# Nanobody variants against a Fictibacillus DUF2642 protein

An exposed β-strand poses a double problem: a binder must match its backbone hydrogen bonds while accommodating the mix of greasy and charged side chains around it. The target here, a DUF2642 domain-containing protein from Fictibacillus, presented such a site to a nanobody. All structures and outcomes below were computed, not measured.

Target sequence: MGFGYDGAGWGRRRNAFSREACALLNERVQVDTVNQSYRGRLVEVCQDTLVLRVRRNDCTFRVIIRIEEIVAIFPI

Starting nanobody: QLQLVESGGGLVQAGGSMRLSCAASRNIVNNYVGWHRQAPGKQRELVAKINGGVLIIADSVKGRFTISRDNTKNTVYLQMNSLKVEDTAVYYCAAQRFGSNAVYWGQGTQVTVSS

Predicted structure:
Amino acid sequence: MGFGYDGAGWGRRRNAFSREACALLNERVQVDTVNQSYRGRLVEVCQDTLVLRVRRNDCTFRVIIRIEEIVAIFPI
Amino acid sequence: QLQLVESGGGLVQAGGSMRLSCAASRNIVNNYVGWHRQAPGKQRELVAKINGGVLIIADSVKGRFTISRDNTKNTVYLQMNSLKVEDTAVYYCAAQRFGSNAVYWGQGTQVTVSS
């Protein structure tokens, strides 16, 4: 992304990403952000966020990630 | 060395609300920050954690607990609503710097939910 984002440009990129991510619903995915990678089942895709379901040690968690933080998403 | 001090715990009736605070002794912007809890006879479990645009929350508290932070005050909050007896535990604030295995813990604050 270049400097000087406007709301319309950012909104269009977010909408296009959300459409692409919907094809991965209910699949196990990896989501990379600049700080950390998250792995889980993609259970929700919203306009501004997506949600992974992650199981760890008999506990289930929701990992809610703002789409603007995402560098990459892919099935695993 | 980073120090974390929890406050706000105590006794509350089921269905009630309580807000926990965790004051950090220095800037925590480059940290994962969150809350864990440990009930008697159980293992410590993650309740909620926040880093920038990523929120992790246990299903057992989804819709009832909200984590937030105020970086200008170096403080992390846990708003607990619709409390259940099962939420009775010692609640610990935790912070971990990006890229480090070291986790800093507060001393814990007791939350007791009575029916």

Numbering is sequential along each chain and follows no antibody scheme. In the starting model, binder Gly53, Leu55 and Ile57 in CDR2 and framework Asp59 paired backbone to backbone with target Arg66, Ile64, Arg62 and Thr60, respectively. Each variant was compared with the reference, the best design up to that point.

## Val54Trp

Val54Trp made predicted binding far weaker. The binder's valine had rested against target Tyr38 and Ile65, whereas the variant could not be placed reliably. The indole was probably too large for that space.

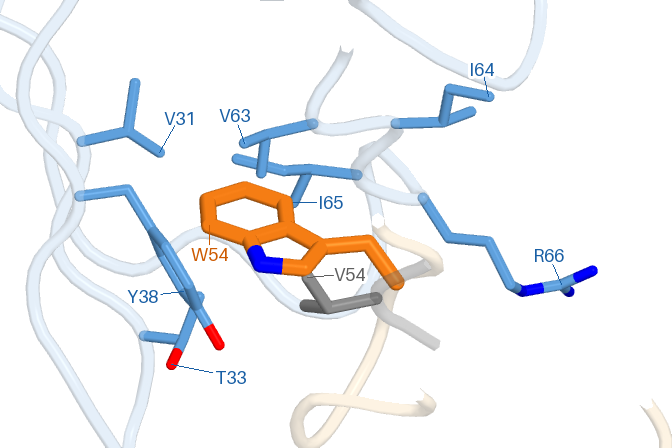
Val54Trp overlaid on the reference pose, with the old side chain gray, the new one orange and target residues, including Tyr38 and Ile65, blue. These views use one predicted model apiece and draw its polar contacts as dashes; the text follows the consensus of the predictions, so the two can differ.

## Ile57Val

In silico, Ile57Val left affinity about the same, and isoleucine was retained. Both residues made the backbone hydrogen bond to target Arg62, suggesting that the extra carbon contributed little.

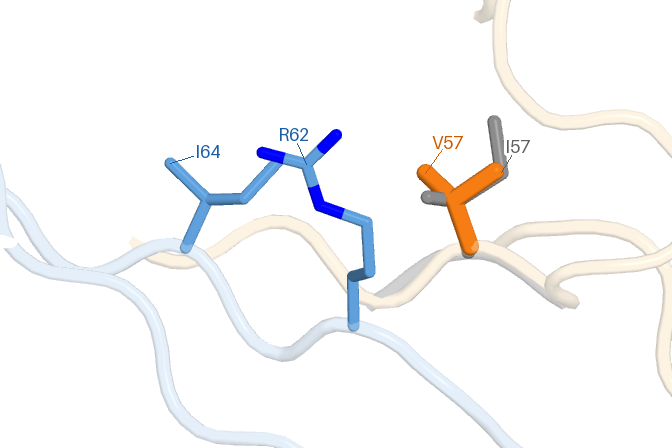
Ile57Val beside target Arg62 and Ile64.

## Ile57Tyr

The binder bearing Ile57Tyr was predicted to engage the target far less tightly than the reference. The pairing with target Arg62 gave way to an uncertain placement. Since valine was tolerated, this position may need a compact, β-branched residue suited to a strand.

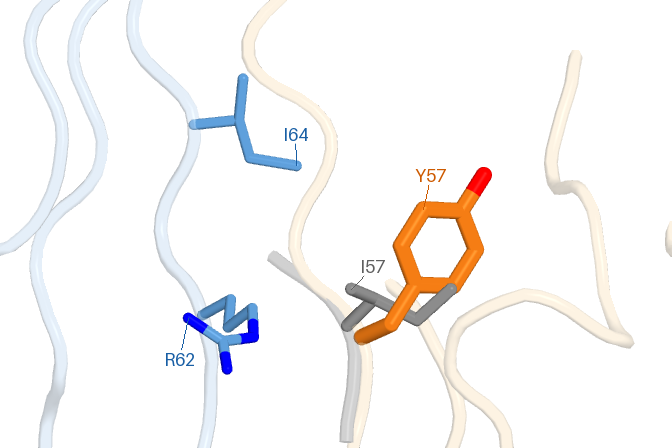
Ile57Tyr on the reference pose, near target Arg62 and Ile64.

## Leu55Thr

Leu55Thr greatly weakened modelled binding. Leucine had met target Ile64 through both backbone and side chain, but no dependable complex emerged with threonine. A shorter, more polar residue plausibly made a poor neighbor for that hydrocarbon.

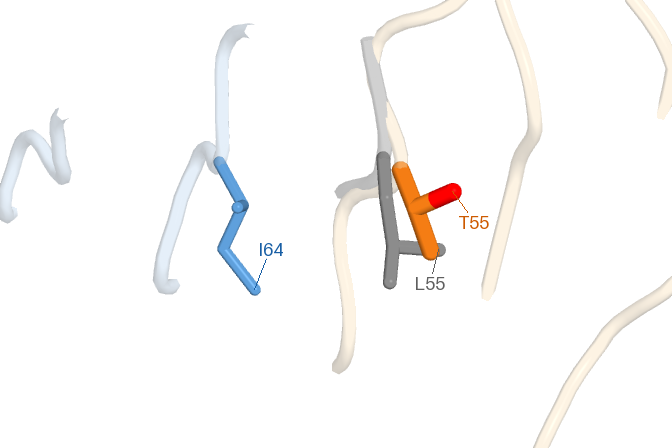
Leu55Thr on the reference pose, beside target Ile64.

## Gly53Arg

In silico, Gly53Arg lowered affinity sharply. Glycine had hydrogen-bonded to the backbone of target Arg66, and the variant found no convincing position. A side chain here may crowd the pairing or restrict the loop's shape.

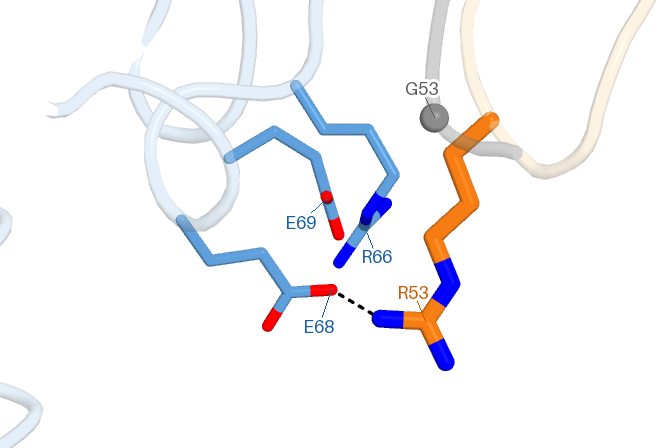
Gly53Arg near target Arg66, Glu68 and Glu69.

## Leu55Asn

With Leu55Asn, the binder was expected to hold the target much less tightly than the reference. Leucine's contacts with target Ile64 had no reliable counterpart, as the placement became uncertain. Asparagine is close to leucine in size, so polarity seemed the likelier fault shared with threonine.

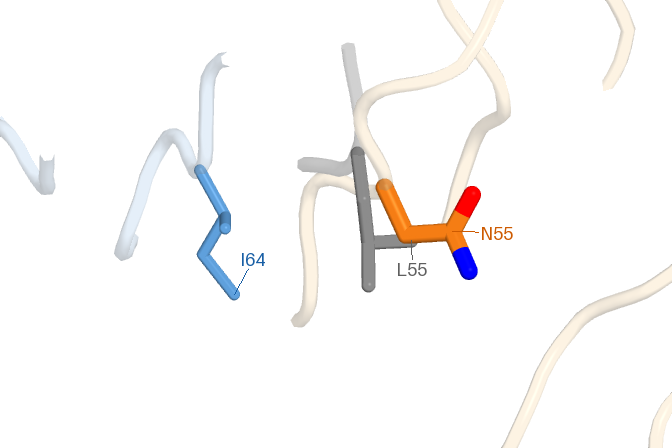
Leu55Asn on the reference pose, beside target Ile64.

## Val54Thr

Val54Thr made computed binding far weaker, leaving no trustworthy arrangement of the complex. Threonine keeps valine's shape but swaps a methyl for a hydroxyl, which was probably costly to bury against target Tyr38 and Ile65.

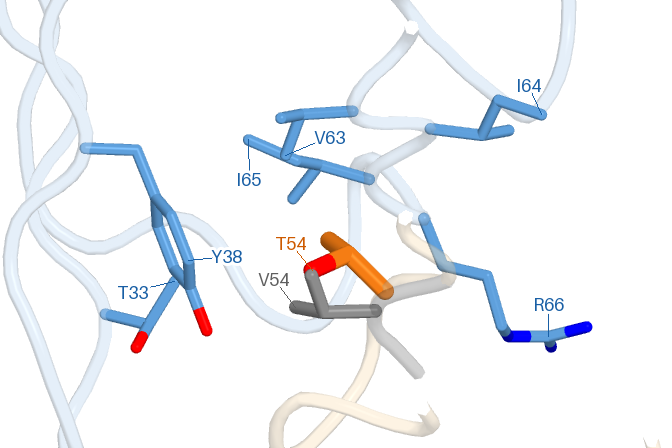
Val54Thr on the reference pose, near target Tyr38, Val63 and Ile65.

## Ile56Phe

In silico, Ile56Phe reduced affinity by a wide margin. This CDR2 isoleucine had nestled against target Phe61 and Val63, while the variant lacked a credible binding mode. Hydrophobicity alone was apparently insufficient, and the rigid ring may not have fitted.

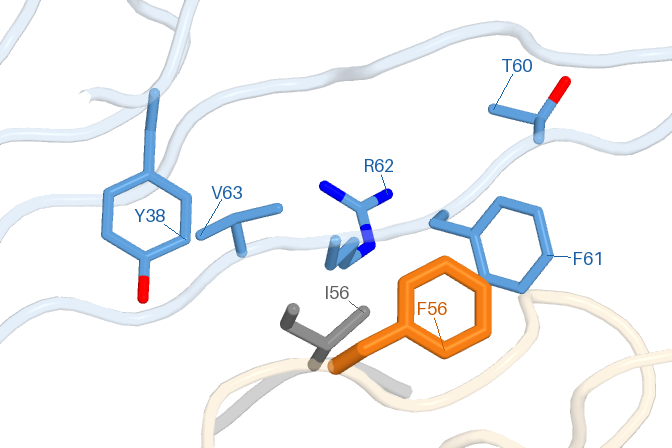
Ile56Phe on the reference pose, near target Phe61 and Val63.

## Ala58Ile

The binder bearing Ala58Ile was predicted to engage the target more tightly than the reference, and replaced it. At the end of CDR2, alanine had touched only target Phe61. Isoleucine kept that contact and also reached target Cys59, probably covering nonpolar surface beyond a methyl group's reach.

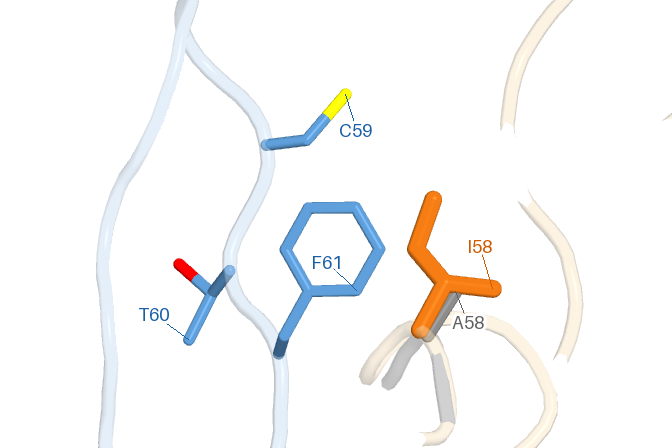
Ala58Ile beside target Cys59, Thr60 and Phe61.

## Gly52Ala

Gly52Ala made predicted binding much weaker. Neither residue contacted the target consistently, yet the binder shifted position. Direct contacts did not explain the loss, though CDR2 may need a backbone conformation that favors glycine.

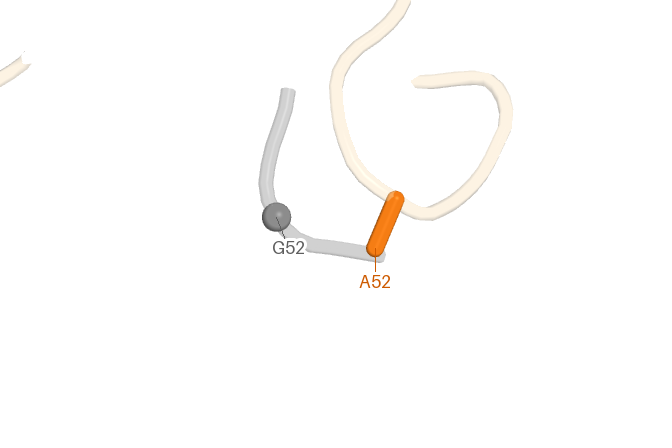
Gly52Ala with the earlier binder overlaid on the variant's pose and no target residue close enough to draw.

## Phe98Leu

In silico, Phe98Leu did not appreciably alter affinity, so phenylalanine stayed. The CDR3 ring had only grazed target Asn35. Leucine made fuller contact, but hydrocarbon against a polar amide apparently offered little.

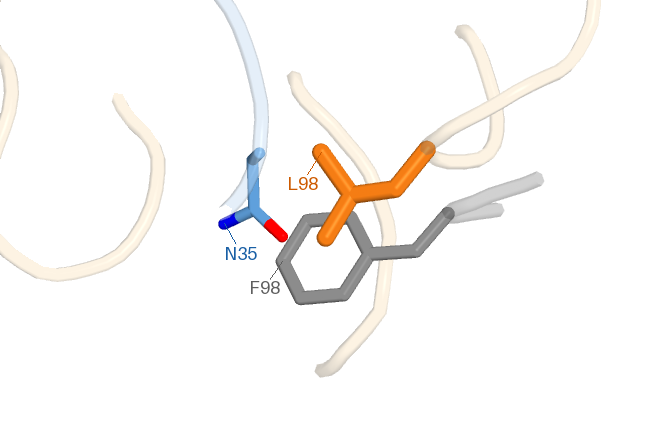
Phe98Leu beside target Asn35.

## Val54Trp, revisited

The binder bearing Val54Trp, now alongside Ile58, was predicted to engage far less tightly than the reference. Valine's fit against target Tyr38 and Ile65 again gave way to an unreliable placement, consistent with excess bulk.

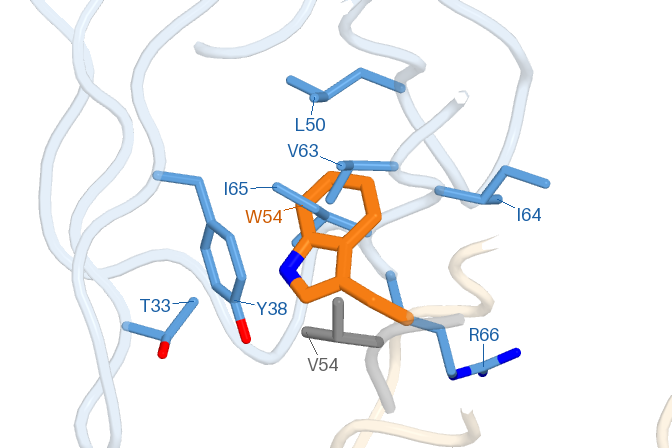
Val54Trp on the reference pose, near target Tyr38, Leu50 and Ile65.

## Gly53Asp

Gly53Asp severely weakened modelled binding. Where glycine had paired with target Arg66, aspartate yielded no well-defined complex. Both charges had now fared badly, pointing to the presence of a side chain more than its sign.

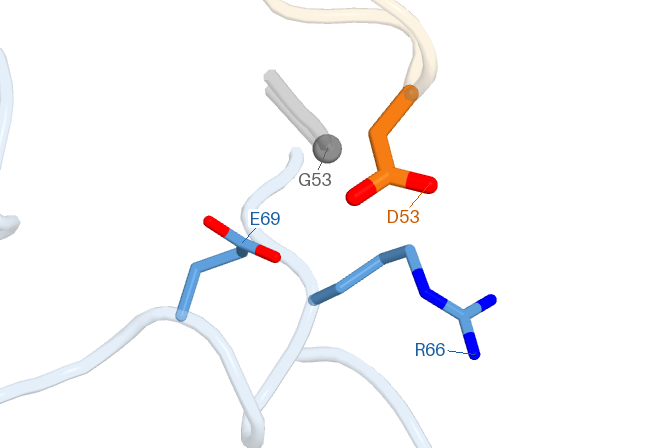
Gly53Asp on the reference pose, near target Arg66 and Glu69.

## Tyr32Gln

In silico, Tyr32Gln raised affinity, and the mutation joined Ala58Ile in the reference. The CDR1 tyrosine had hydrogen-bonded to target Gln36 in the starting model but by now had no consistent contact, and glutamine only brushed that residue. Elsewhere, binder Asn51 gained hydrogen bonds to target Gln36 and Tyr38, while binder Leu55 lost its packing against target Ile64. The benefit may therefore have come from a small resettling of the interface.

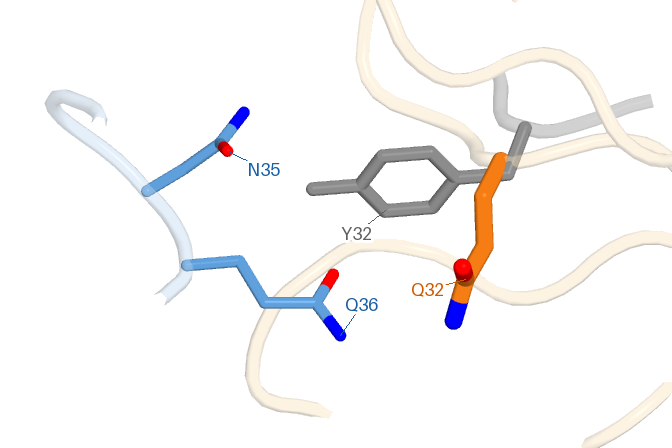
Tyr32Gln near target Asn35 and Gln36.

## Gly53Ala

With Gly53Ala, the binder was expected to hold the target less tightly than the reference. Alanine touched target Glu69 but lost the backbone hydrogen bond to target Arg66. Even a methyl group seemed enough to disturb the pairing.

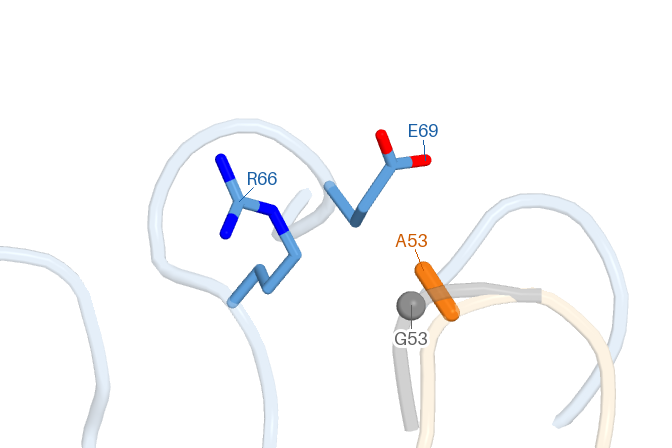
Gly53Ala near target Arg66 and Glu69.

## Val54Thr, revisited

Val54Thr, now combined with Gln32 and Ile58, made predicted binding far weaker. Valine had still lain against target Tyr38 and Ile65, and the variant again could not be positioned with confidence, consistent with a need for nonpolar contact.

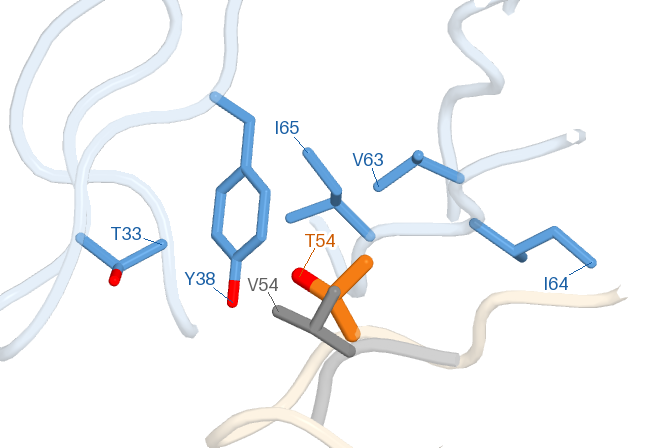
Val54Thr on the reference pose, near target Thr33, Tyr38 and Ile65.

## Gly53Leu

In silico, Gly53Leu lowered affinity. Leucine leaned on target Arg66, Glu68 and Glu69 and made a backbone hydrogen bond to Glu69. These additions apparently did not repay the loss of glycine's backbone pairing with Arg66.

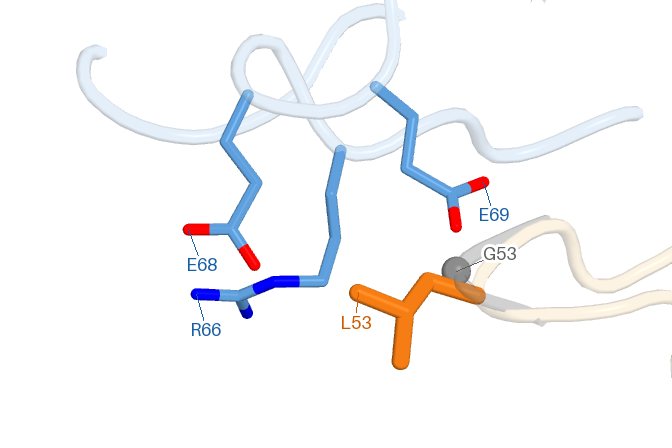
Gly53Leu near target Arg66, Glu68 and Glu69.

## Asn51Ala

The binder bearing Asn51Ala was predicted to engage the target more tightly than the reference, and the mutation was kept. In CDR2, asparagine's hydrogen bonds to target Gln36 and Tyr38 gave way to glancing contacts, while binder Gln32 gained a hydrogen bond to target Gln36. Removing one amide may have let the other take over that partner.

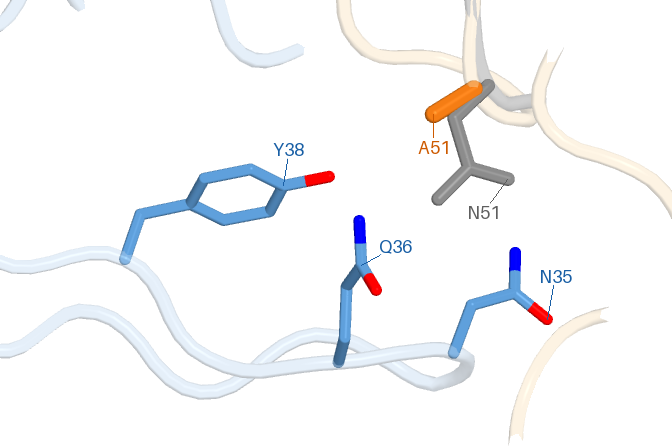
Asn51Ala near target Asn35, Gln36 and Tyr38.

## The resulting design

The best design combined Tyr32Gln, Asn51Ala and Ala58Ile. Its interface was modelled with confidence, and its predicted binding was far stronger than that of the starting nanobody.

Final sequence: QLQLVESGGGLVQAGGSMRLSCAASRNIVNNQVGWHRQAPGKQRELVAKIAGGVLIIIDSVKGRFTISRDNTKNTVYLQMNSLKVEDTAVYYCAAQRFGSNAVYWGQGTQVTVSS

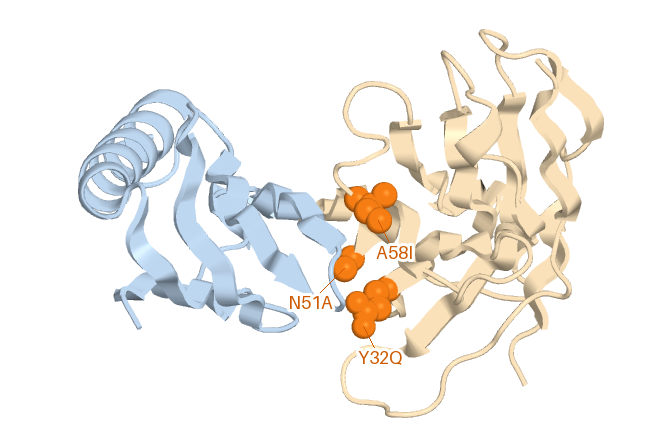
The whole final complex, with the target pale blue, the binder pale orange and side chains that differ from the start as orange spheres.

## What the target wants from a binder

The predictions favored an intact backbone pairing between binder positions 53, 55, 57 and 59 and the target strand from Thr60 to Arg66. Between those positions, they favored branched aliphatic side chains: Val54 against target Tyr38 and Ile65, Ile56 against target Phe61 and Val63, and Ile58 against target Cys59 and Phe61. Position 57 accepted isoleucine or valine. Leucine did best at 55, although only its backbone contact remained in the final model.

Around this core, the models preferred glycine at binder positions 52 and 53, a small residue at 51 and glutamine at 32 to hydrogen-bond with target Gln36. They disfavored the aromatic replacements tried at 54, 56 and 57, polar residues at 54 and 55, and every side chain tried at either glycine, even one that added contacts.